# Substitutions in a minibinder against the ribosomal silencing factor RsfS

Target, RsfS from Tissierellia: MANLQEQIQAITQACQDKKASDIDVLPVGKMTSLTEYFVLASGNSTAQVDAIADAVIEKMEDLGIEPSHRQGQREARWIVLDFGDVIVHIFHREERDYYGLERLWKKDREEDHEED

Starting binder: SSKLKYMIIIFKLLVNYMVAQGIKDPKEIKKVIKALKKLLKKLEKEGKEEEVKIVKELIAKLENLMNQ

Predicted starting complex, target first:
Amino acid sequence: MANLQEQIQAITQACQDKKASDIDVLPVGKMTSLTEYFVLASGNSTAQVDAIADAVIEKMEDLGIEPSHRQGQREARWIVLDFGDVIVHIFHREERDYYGLERLWKKDREEDHEED
Amino acid sequence: SSKLKYMIIIFKLLVNYMVAQGIKDPKEIKKVIKALKKLLKKLEKEGKEEEVKIVKELIAKLENLMNQ
């Protein structure tokens, strides 16, 4: 059975294979009991978003893991795939902007205080 | 500061997921509200007004979810 690191690597590889942009792995297990990680990816079209989701599902199926929930796949603007320990969020680029992700990154660059 | 922005992104996604799933466990909702209130205090101290507004909206969404 694939461990969590292997699952995340399979997911990110599937996203890369479909040329997804803005791939991020976010640890969330300290904030909630619902899952351990979010993985984010973006596509430039509904067709690409759909292809990314299909690739992620296929790679995880190869590991013996099926999603317990799927949301938004029909419209392919924001698809959520819940694999238990990892929840994958695949956005059309315009929908990602709705959540303000680009604005937060731009503000960080303007402050130029990377102390971390 | 970049860690706080990262946390806001995570909470935006988490809260919207919880609302979309209709999470019914008040213990889980209260846990996330408590974490958001800690983030809110830090943002207020740093004068991050836009971020404060975002976090207040997330808290309000969870409070509404808990009252359904």
């Amino acid at each position: 059975m694939a461990n969590l690191q292997e699952q995340i690597q399979a997911i990110t590889q599937a996203c890369q294979d479909k040329k997804a942009s803005d791939i991020d792995v976010l640890p969330v297990g300290k904030m909630t009991s619902l899952t351990e990680y979010f993985v984010l990816a973006s596509g430039n079209s509904t067709a690409q978003v759909d292809a990314i989701a299909d690739a992620v599902i296929e790679k995880m199926e190869d590991l013996g893991i099926e999603p317990s929930h799927r949301q938004g796949q029909r419209e392919a603007r924001w698809i959520v795939l819940d694999f238990g320990d990892v929840i994958v969020h695949i956005f059309h680029r315009e929908e990602r902007d709705y959540y303000g992700l680009e604005r937060l990154w731009k503000k960080d660059r303007e402050e130029d205080h990377e102390e971390d | 500061s970049s860690k706080l922005k990262y946390m806001i992104i995570i909470f935006k996604l988490l809260v919207n997921y919880m609302v979309a799933q209709g999470i019914k466990d008040p213990k889980e909702i209260k846990k996330v509200i408590k974490a958001l209130k800690k983030l809110l205090k830090k943002l207020e101290k740093e004068g991050k007004e836009e971020e404060v507004k975002i976090v207040k909206e997330l808290i309000a969404k969870l409070e509404n979810l808990m009252n359904q």

All structures and binding outcomes described here were predicted by computation rather than measured.

## Design 1: E57K

E57K left predicted binding essentially unchanged. Position 57, in the binder's third helix, made no persistent contact with RsfS as either glutamate or lysine, which probably explains why the charge reversal mattered so little. The starting binder remained the parent sequence.

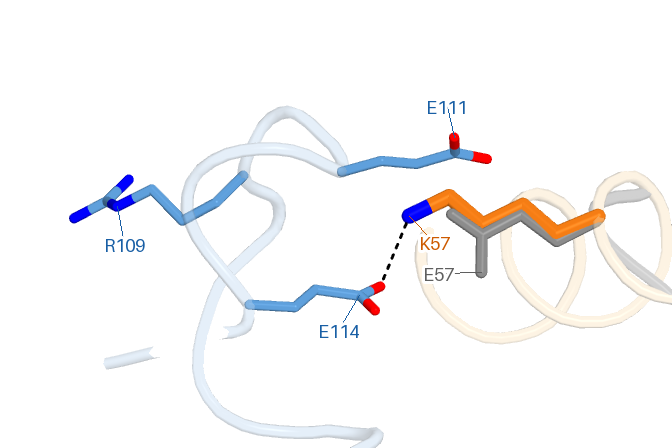
E57K near target Arg109, Glu111 and Glu114, with the old binder overlaid on the new pose, the old side chain gray, the new one orange and target residues blue. Only one of the repeated predictions is pictured each time, with dashes for its possible hydrogen bonds; only those that persist from model to model count as bonds in the text.

## Design 2: I9L

With I9L, the binder ranked about the same as the parent sequence. Ile9, in the first helix, had packed against target Leu101, Leu104 and Trp105, whereas leucine kept only the Leu101 contact. The other contacts were apparently dispensable, but the substitution offered no advantage and was not retained.

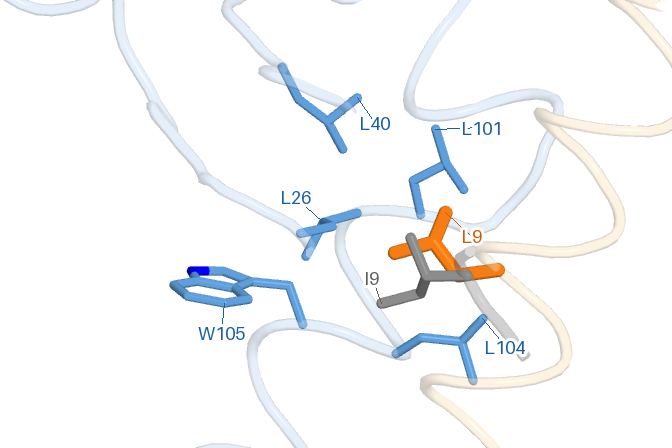
I9L with target Leu26, Leu40, Leu101, Leu104 and Trp105.

## Design 3: K12E

K12E was predicted to weaken binding and was discarded. Lys12, in the first helix, had rested against target Tyr99 and hydrogen-bonded to its backbone. Glutamate only grazed this region. It is shorter than lysine and cannot donate a hydrogen bond to a backbone carbonyl, a plausible reason for the decline.

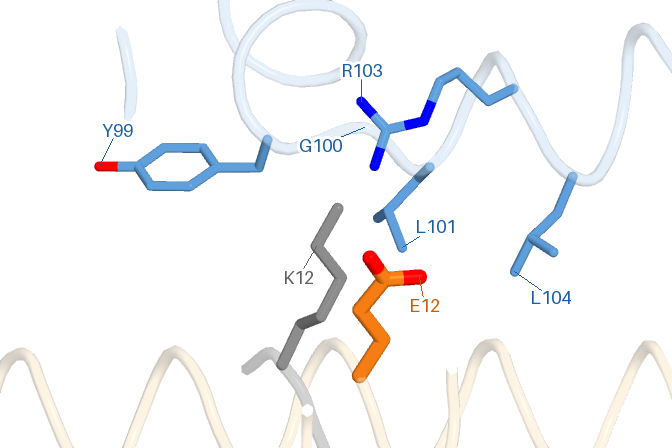
K12E with target Tyr99, Gly100, Leu101, Arg103 and Leu104.

## Design 4: K48F

K48F had no appreciable effect on rank. Lys48, in a binder loop, had only brushed target Glu111, and phenylalanine found no lasting partner. An aromatic ring has little to offer without a surface to cover, and the substitution was not kept.

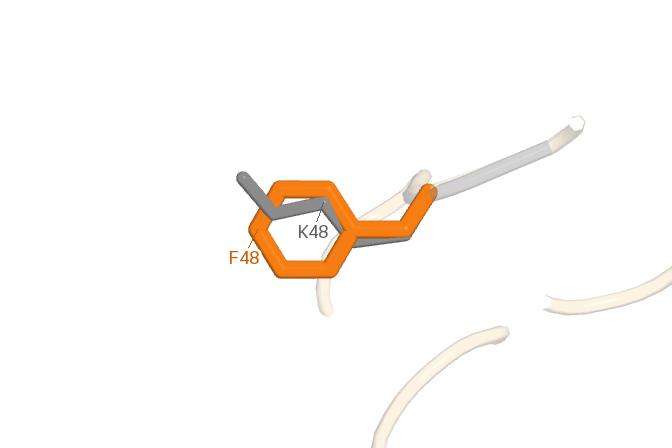
K48F, with the old binder overlaid on the new pose and no target residue close enough to be drawn.

## Design 5: K31E

K31E was computed to be neutral. Lys31, in the second helix, had lain at the fringe of the target loop from Lys30 to Ser33. Glutamate packed against target Thr32 and hydrogen-bonded to the Ser33 backbone, but binder Glu28 lost its own hold on Thr32. The gain and loss may have canceled, and the parent sequence stayed the same.

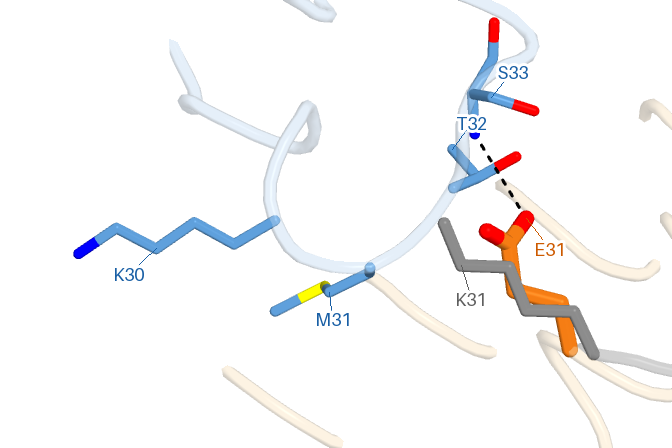
K31E with target Lys30, Met31, Thr32 and Ser33.

## Design 6: Y6R

Y6R was predicted to strengthen binding greatly. Tyr6, early in the first helix, had packed against target Leu26 and Trp105. Arginine instead formed a salt bridge with target Asp24 and a hydrogen bond to the backbone of Val25, in a β-strand. Its long reach and charged, hydrogen-donating tip appeared to suit this site better than an aromatic ring.

Contacts also shifted farther along the helix. Binder Leu13 and Tyr17 reached target His89, and binder Ala20 met target Trp78, although Tyr17 lost its hydrogen bond to target Asp82 and some packing around target Val28 and Met31 disappeared. This design became the parent sequence.

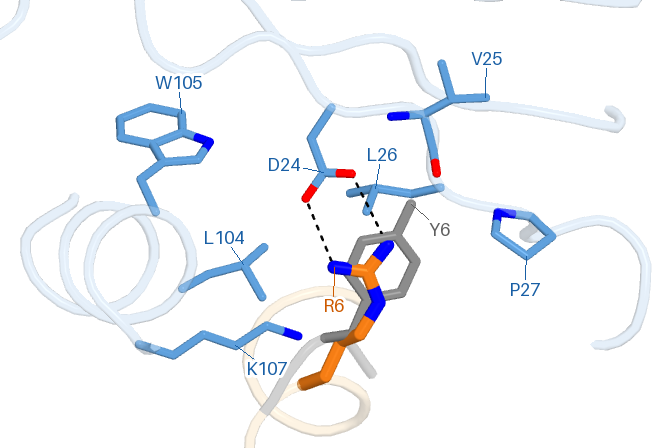
Y6R with target Asp24, Val25, Leu26 and Trp105.

## Design 7: F11H

Predicted binding was much weaker with F11H, which was rejected. Both phenylalanine and histidine at this first-helix position packed against target Met31, so no change of partner explained the drop. The smaller, more polar imidazole was probably a poorer match for methionine. The binder's recently gained contacts from Leu13 to target His89 and from Ala20 to target Trp78 were also lost.

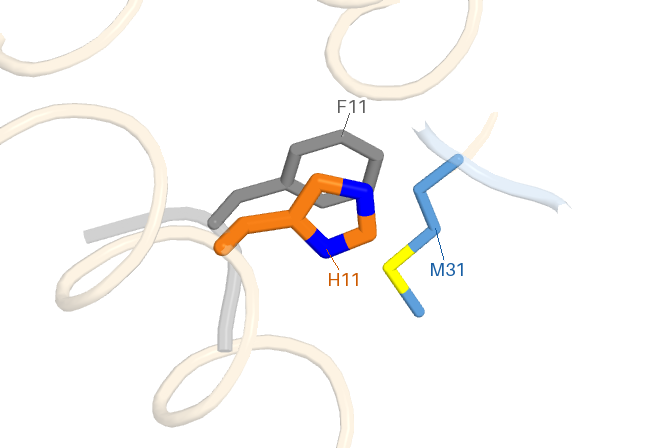
F11H with target Met31.

## Design 8: Q21R

The Q21R design ranked lower than the parent sequence and was set aside. Gln21, at the end of the first helix, had hydrogen-bonded to target Gln71. Arginine exchanged this for packing on target His69 and a salt bridge with Asp82. Meanwhile, binder Arg6 lost its backbone hydrogen bond, and binder Tyr17 and Ala20 lost their contacts with target His89 and Trp78, respectively. These losses may have outweighed the new ion pair.

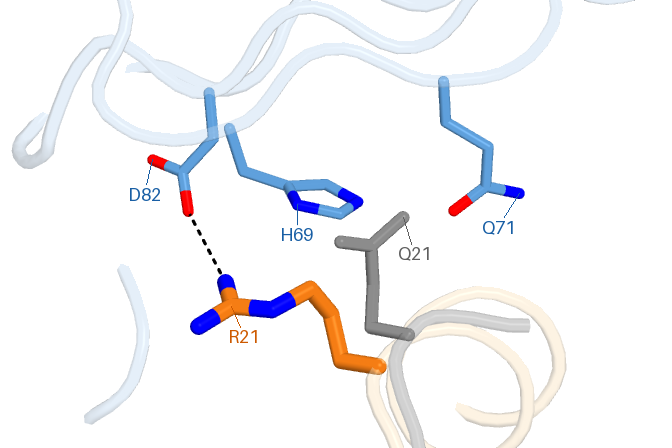
Q21R with target His69, Gln71 and Asp82.

## Design 9: I10V

I10V was expected to reduce affinity, so isoleucine was kept. Both side chains reached from the first helix to target Leu26 and Met31, but valine is one carbon smaller and presumably filled the space less completely. The hydrogen bond from binder Arg6 to the target Val25 backbone also disappeared.

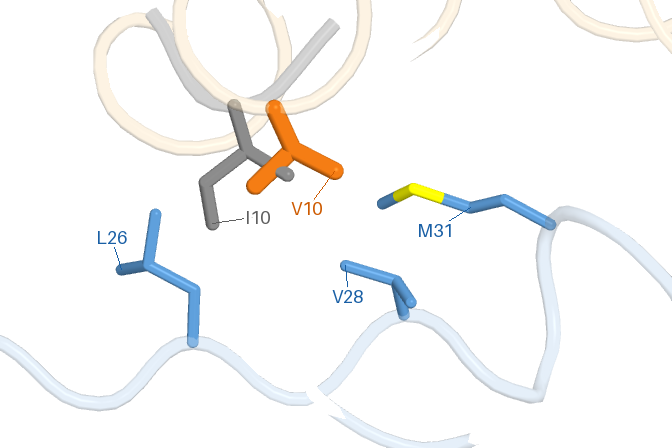
I10V with target Leu26, Val28 and Met31.

## Design 10: A20L

A20L was computed to be unfavorable and was not carried forward. Leucine, like alanine, packed against target Trp78 from late in the first helix, and no other contact changed. The contacts therefore left the result unexplained, although they showed that the extra hydrophobic bulk had found no new partner.

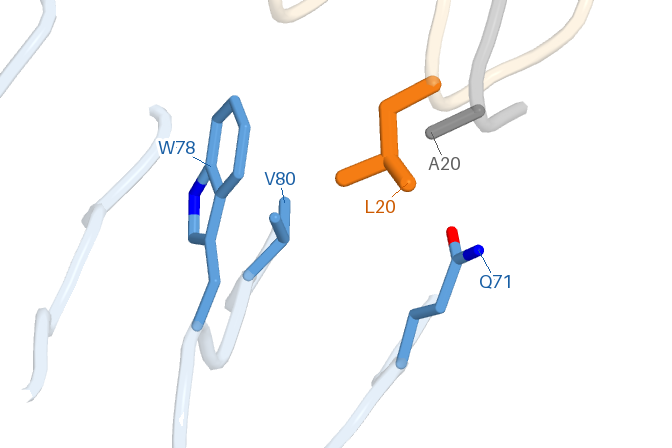
A20L with target Gln71, Trp78 and Val80.

## Design 11: N16A

N16A was expected to enhance affinity. Asn16, in the first helix, had made only glancing contact with target Trp78. Alanine packed against target Tyr99, and binder Met7 regained its contact with target Met31. A methyl group may fit beside these aromatic rings better than a polar amide, and alanine also favors helix formation more than asparagine does. The design, carrying Y6R and N16A, became the parent sequence.

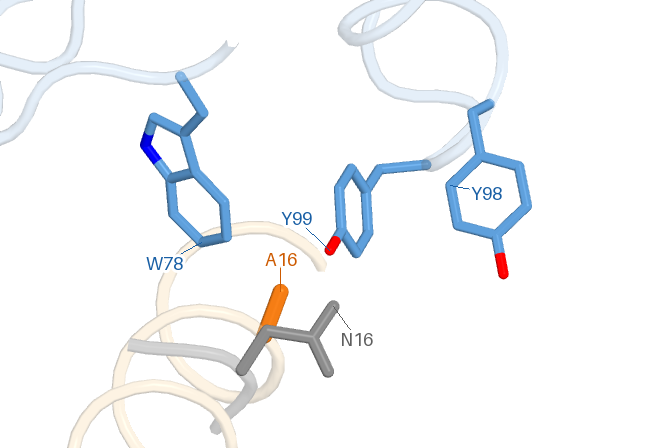
N16A with target Trp78, Tyr98 and Tyr99.

## Design 12: K12M, L58N and K61R

Together, K12M, L58N and K61R made predicted binding much weaker, and none was adopted from this design. In the parent sequence, Lys12 had hydrogen-bonded to the backbone of target Gly100 and packed against Leu104. Methionine packed against target Gly100, Leu101 and Leu104 but could not supply that bond, echoing the loss seen with K12E.

Binder positions 58 and 61, in the third helix, had no lasting target contact before or after. Replacing leucine with asparagine could nevertheless have destabilized the binder's fold, so the decline could not be assigned to K12M alone.

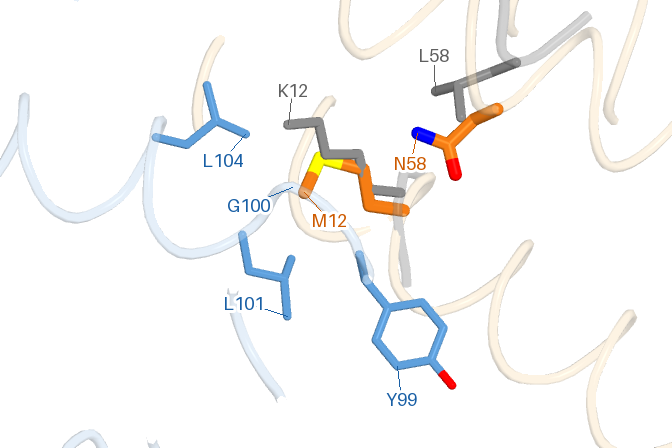
K12M and L58N, with target Tyr99, Gly100, Leu101 and Leu104.

## Design 13: E28L

E28L ranked far lower than the parent sequence and was dropped. From the second helix, Glu28 had packed along target Thr32, Ser33 and Leu34, hydrogen-bonding to Thr32 and to the Ser33 backbone. Leucine retained only the Leu34 packing, and binder Lys31 lost a hydrogen bond to target Ser33 as well. The loop's polar groups evidently favored a partner that could accept hydrogen bonds.

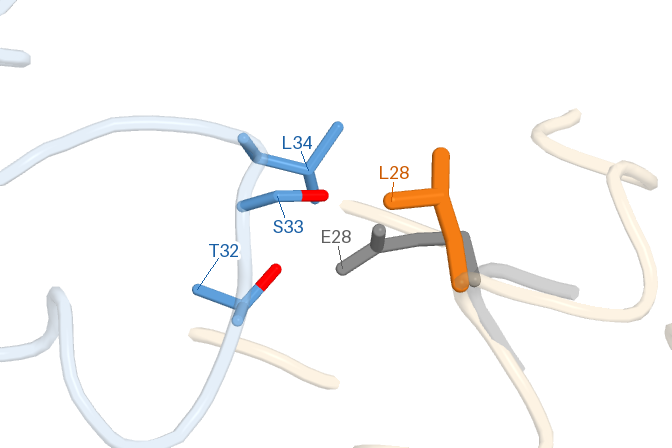
E28L with target Thr32, Ser33 and Leu34.

## Design 14: I10V, L14M and E28I

The combination of I10V, L14M and E28I was predicted to weaken binding and was not retained. In the first helix, Val10 still touched target Leu26 and Met31, while Met14 kept leucine's contacts with target Thr32 and Phe38 and added Val28. Binder Ile28 touched only target Leu34, and the hydrogen bonds from binder positions 28 and 31 were lost. Earlier results made the changes at 10 and 28 likely contributors, but the effect of L14M could not be separated.

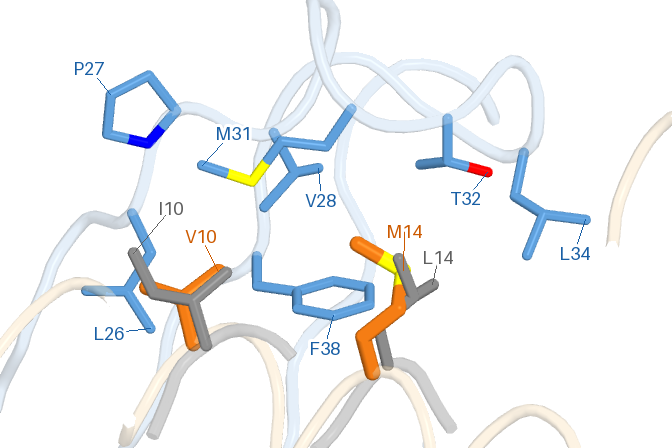
L14M and I10V, with target Leu26, Val28, Met31, Thr32 and Phe38.

## Design 15: Q21R

Introduced into the parent sequence that now contained Ala16, Q21R left the rank about the same. Arginine again traded the hydrogen bond to target Gln71 for packing on His69 and a salt bridge with Asp82. This time the contacts of binder Arg6, Tyr17 and Ala20 survived, which may explain the milder outcome. The salt bridge had brought no predicted benefit in either background, and Gln21 was kept.

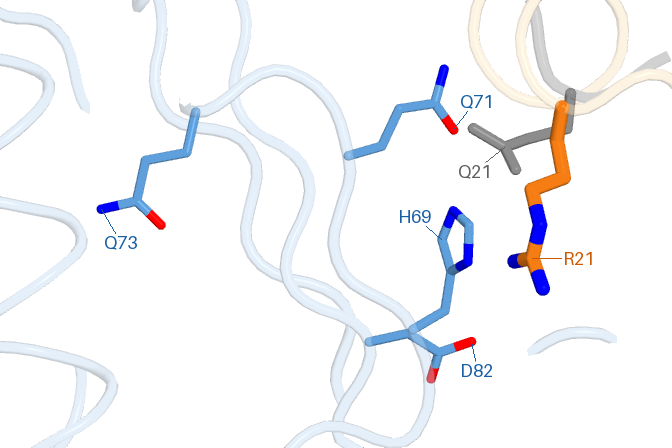
Q21R with target His69, Gln71, Gln73 and Asp82.

## Design 16: E28A

E28A was computed to be unfavorable, and the parent sequence was unchanged. Alanine made no persistent target contact, and binder Lys31 again lost its hydrogen bond to target Ser33. Since a small side chain also ranked lower, crowding alone was unlikely to explain the E28L result. The feature shared by leucine, isoleucine and alanine was the loss of glutamate's hydrogen bonds.

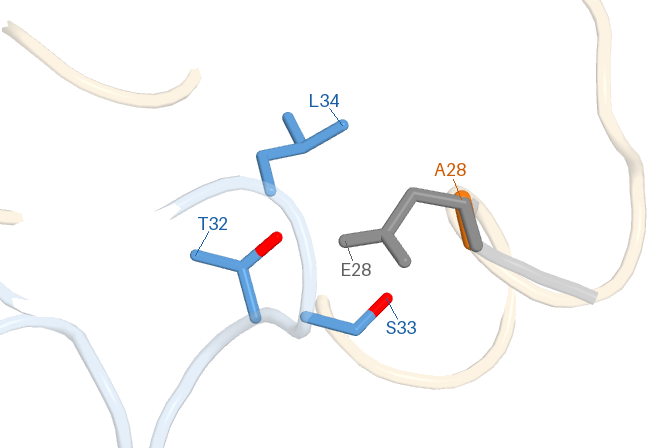
E28A with target Thr32, Ser33 and Leu34.

## Design 17: A20R, E57K and K61R

With A20R, E57K and K61R, the binder ranked higher, and all three were kept. Arg20 preserved alanine's packing on target Trp78, added packing on Gln71 and hydrogen-bonded to the Trp78 backbone. Unlike leucine, arginine combines a flexible hydrocarbon stem with a tip that donates hydrogen bonds.

Binder positions 57 and 61 remained without steady target contacts, and E57K alone had been neutral in the starting binder. A20R was thus the likeliest source of the gain, although it was never tested alone.

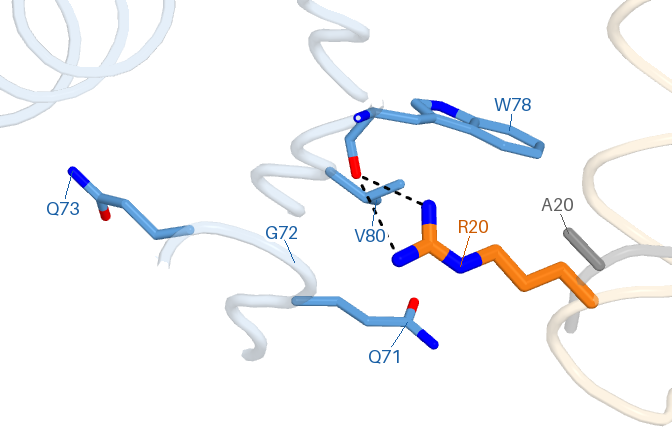
A20R with target Gln71, Gly72, Gln73, Trp78 and Val80.

## The resulting binder

Design 17 was the best overall, carrying Y6R, N16A, A20R, E57K and K61R. It ranked far higher than the starting binder, and its interface was predicted with confidence.

Final sequence: SSKLKRMIIIFKLLVAYMVRQGIKDPKEIKKVIKALKKLLKKLEKEGKEEEVKIVKKLIARLENLMNQ

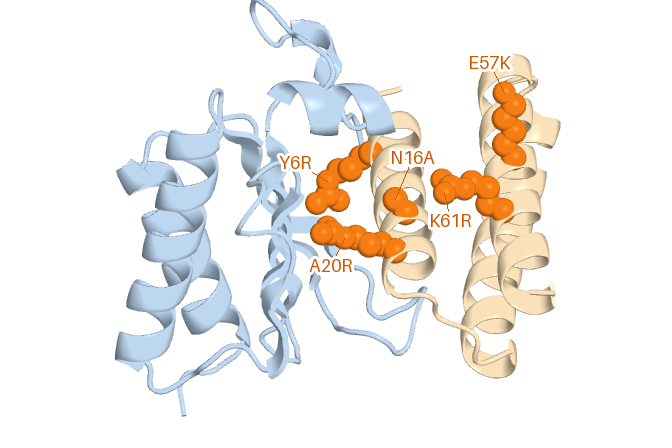
The whole final complex, with the target pale blue, the binder pale orange and side chains that differ from the start shown as orange spheres.

## What the predictions favored against RsfS

The predictions favored a first helix with a largely hydrophobic center. Binder Ile10 and Phe11 covered target Met31, with Ile10 also touching Leu26, and a smaller side chain at 10 or a more polar one at 11 ranked lower. Binder Leu13, Leu14 and Tyr17 packed on the target's sheet around Phe38, and Met18 met target Leu34, although none of these was varied alone. At binder position 16, a small nonpolar residue was preferred beside target Trp78 and Tyr99.

Around this center, the predictions favored side chains that hydrogen-bonded to the target backbone: Arg6 to target Val25, Lys12 to target Gly100, Glu28 to target Ser33 and, less certainly, Arg20 to target Trp78. Arg6's salt bridge with target Asp24 did not persist in the final model, whereas its backbone bond did.

The substitutions to avoid were nonpolar residues at binder position 28, glutamate at 12 and leucine at 20. A new salt bridge from position 21 gave no predicted advantage, nor did single substitutions at 48 and 57, away from the main interface.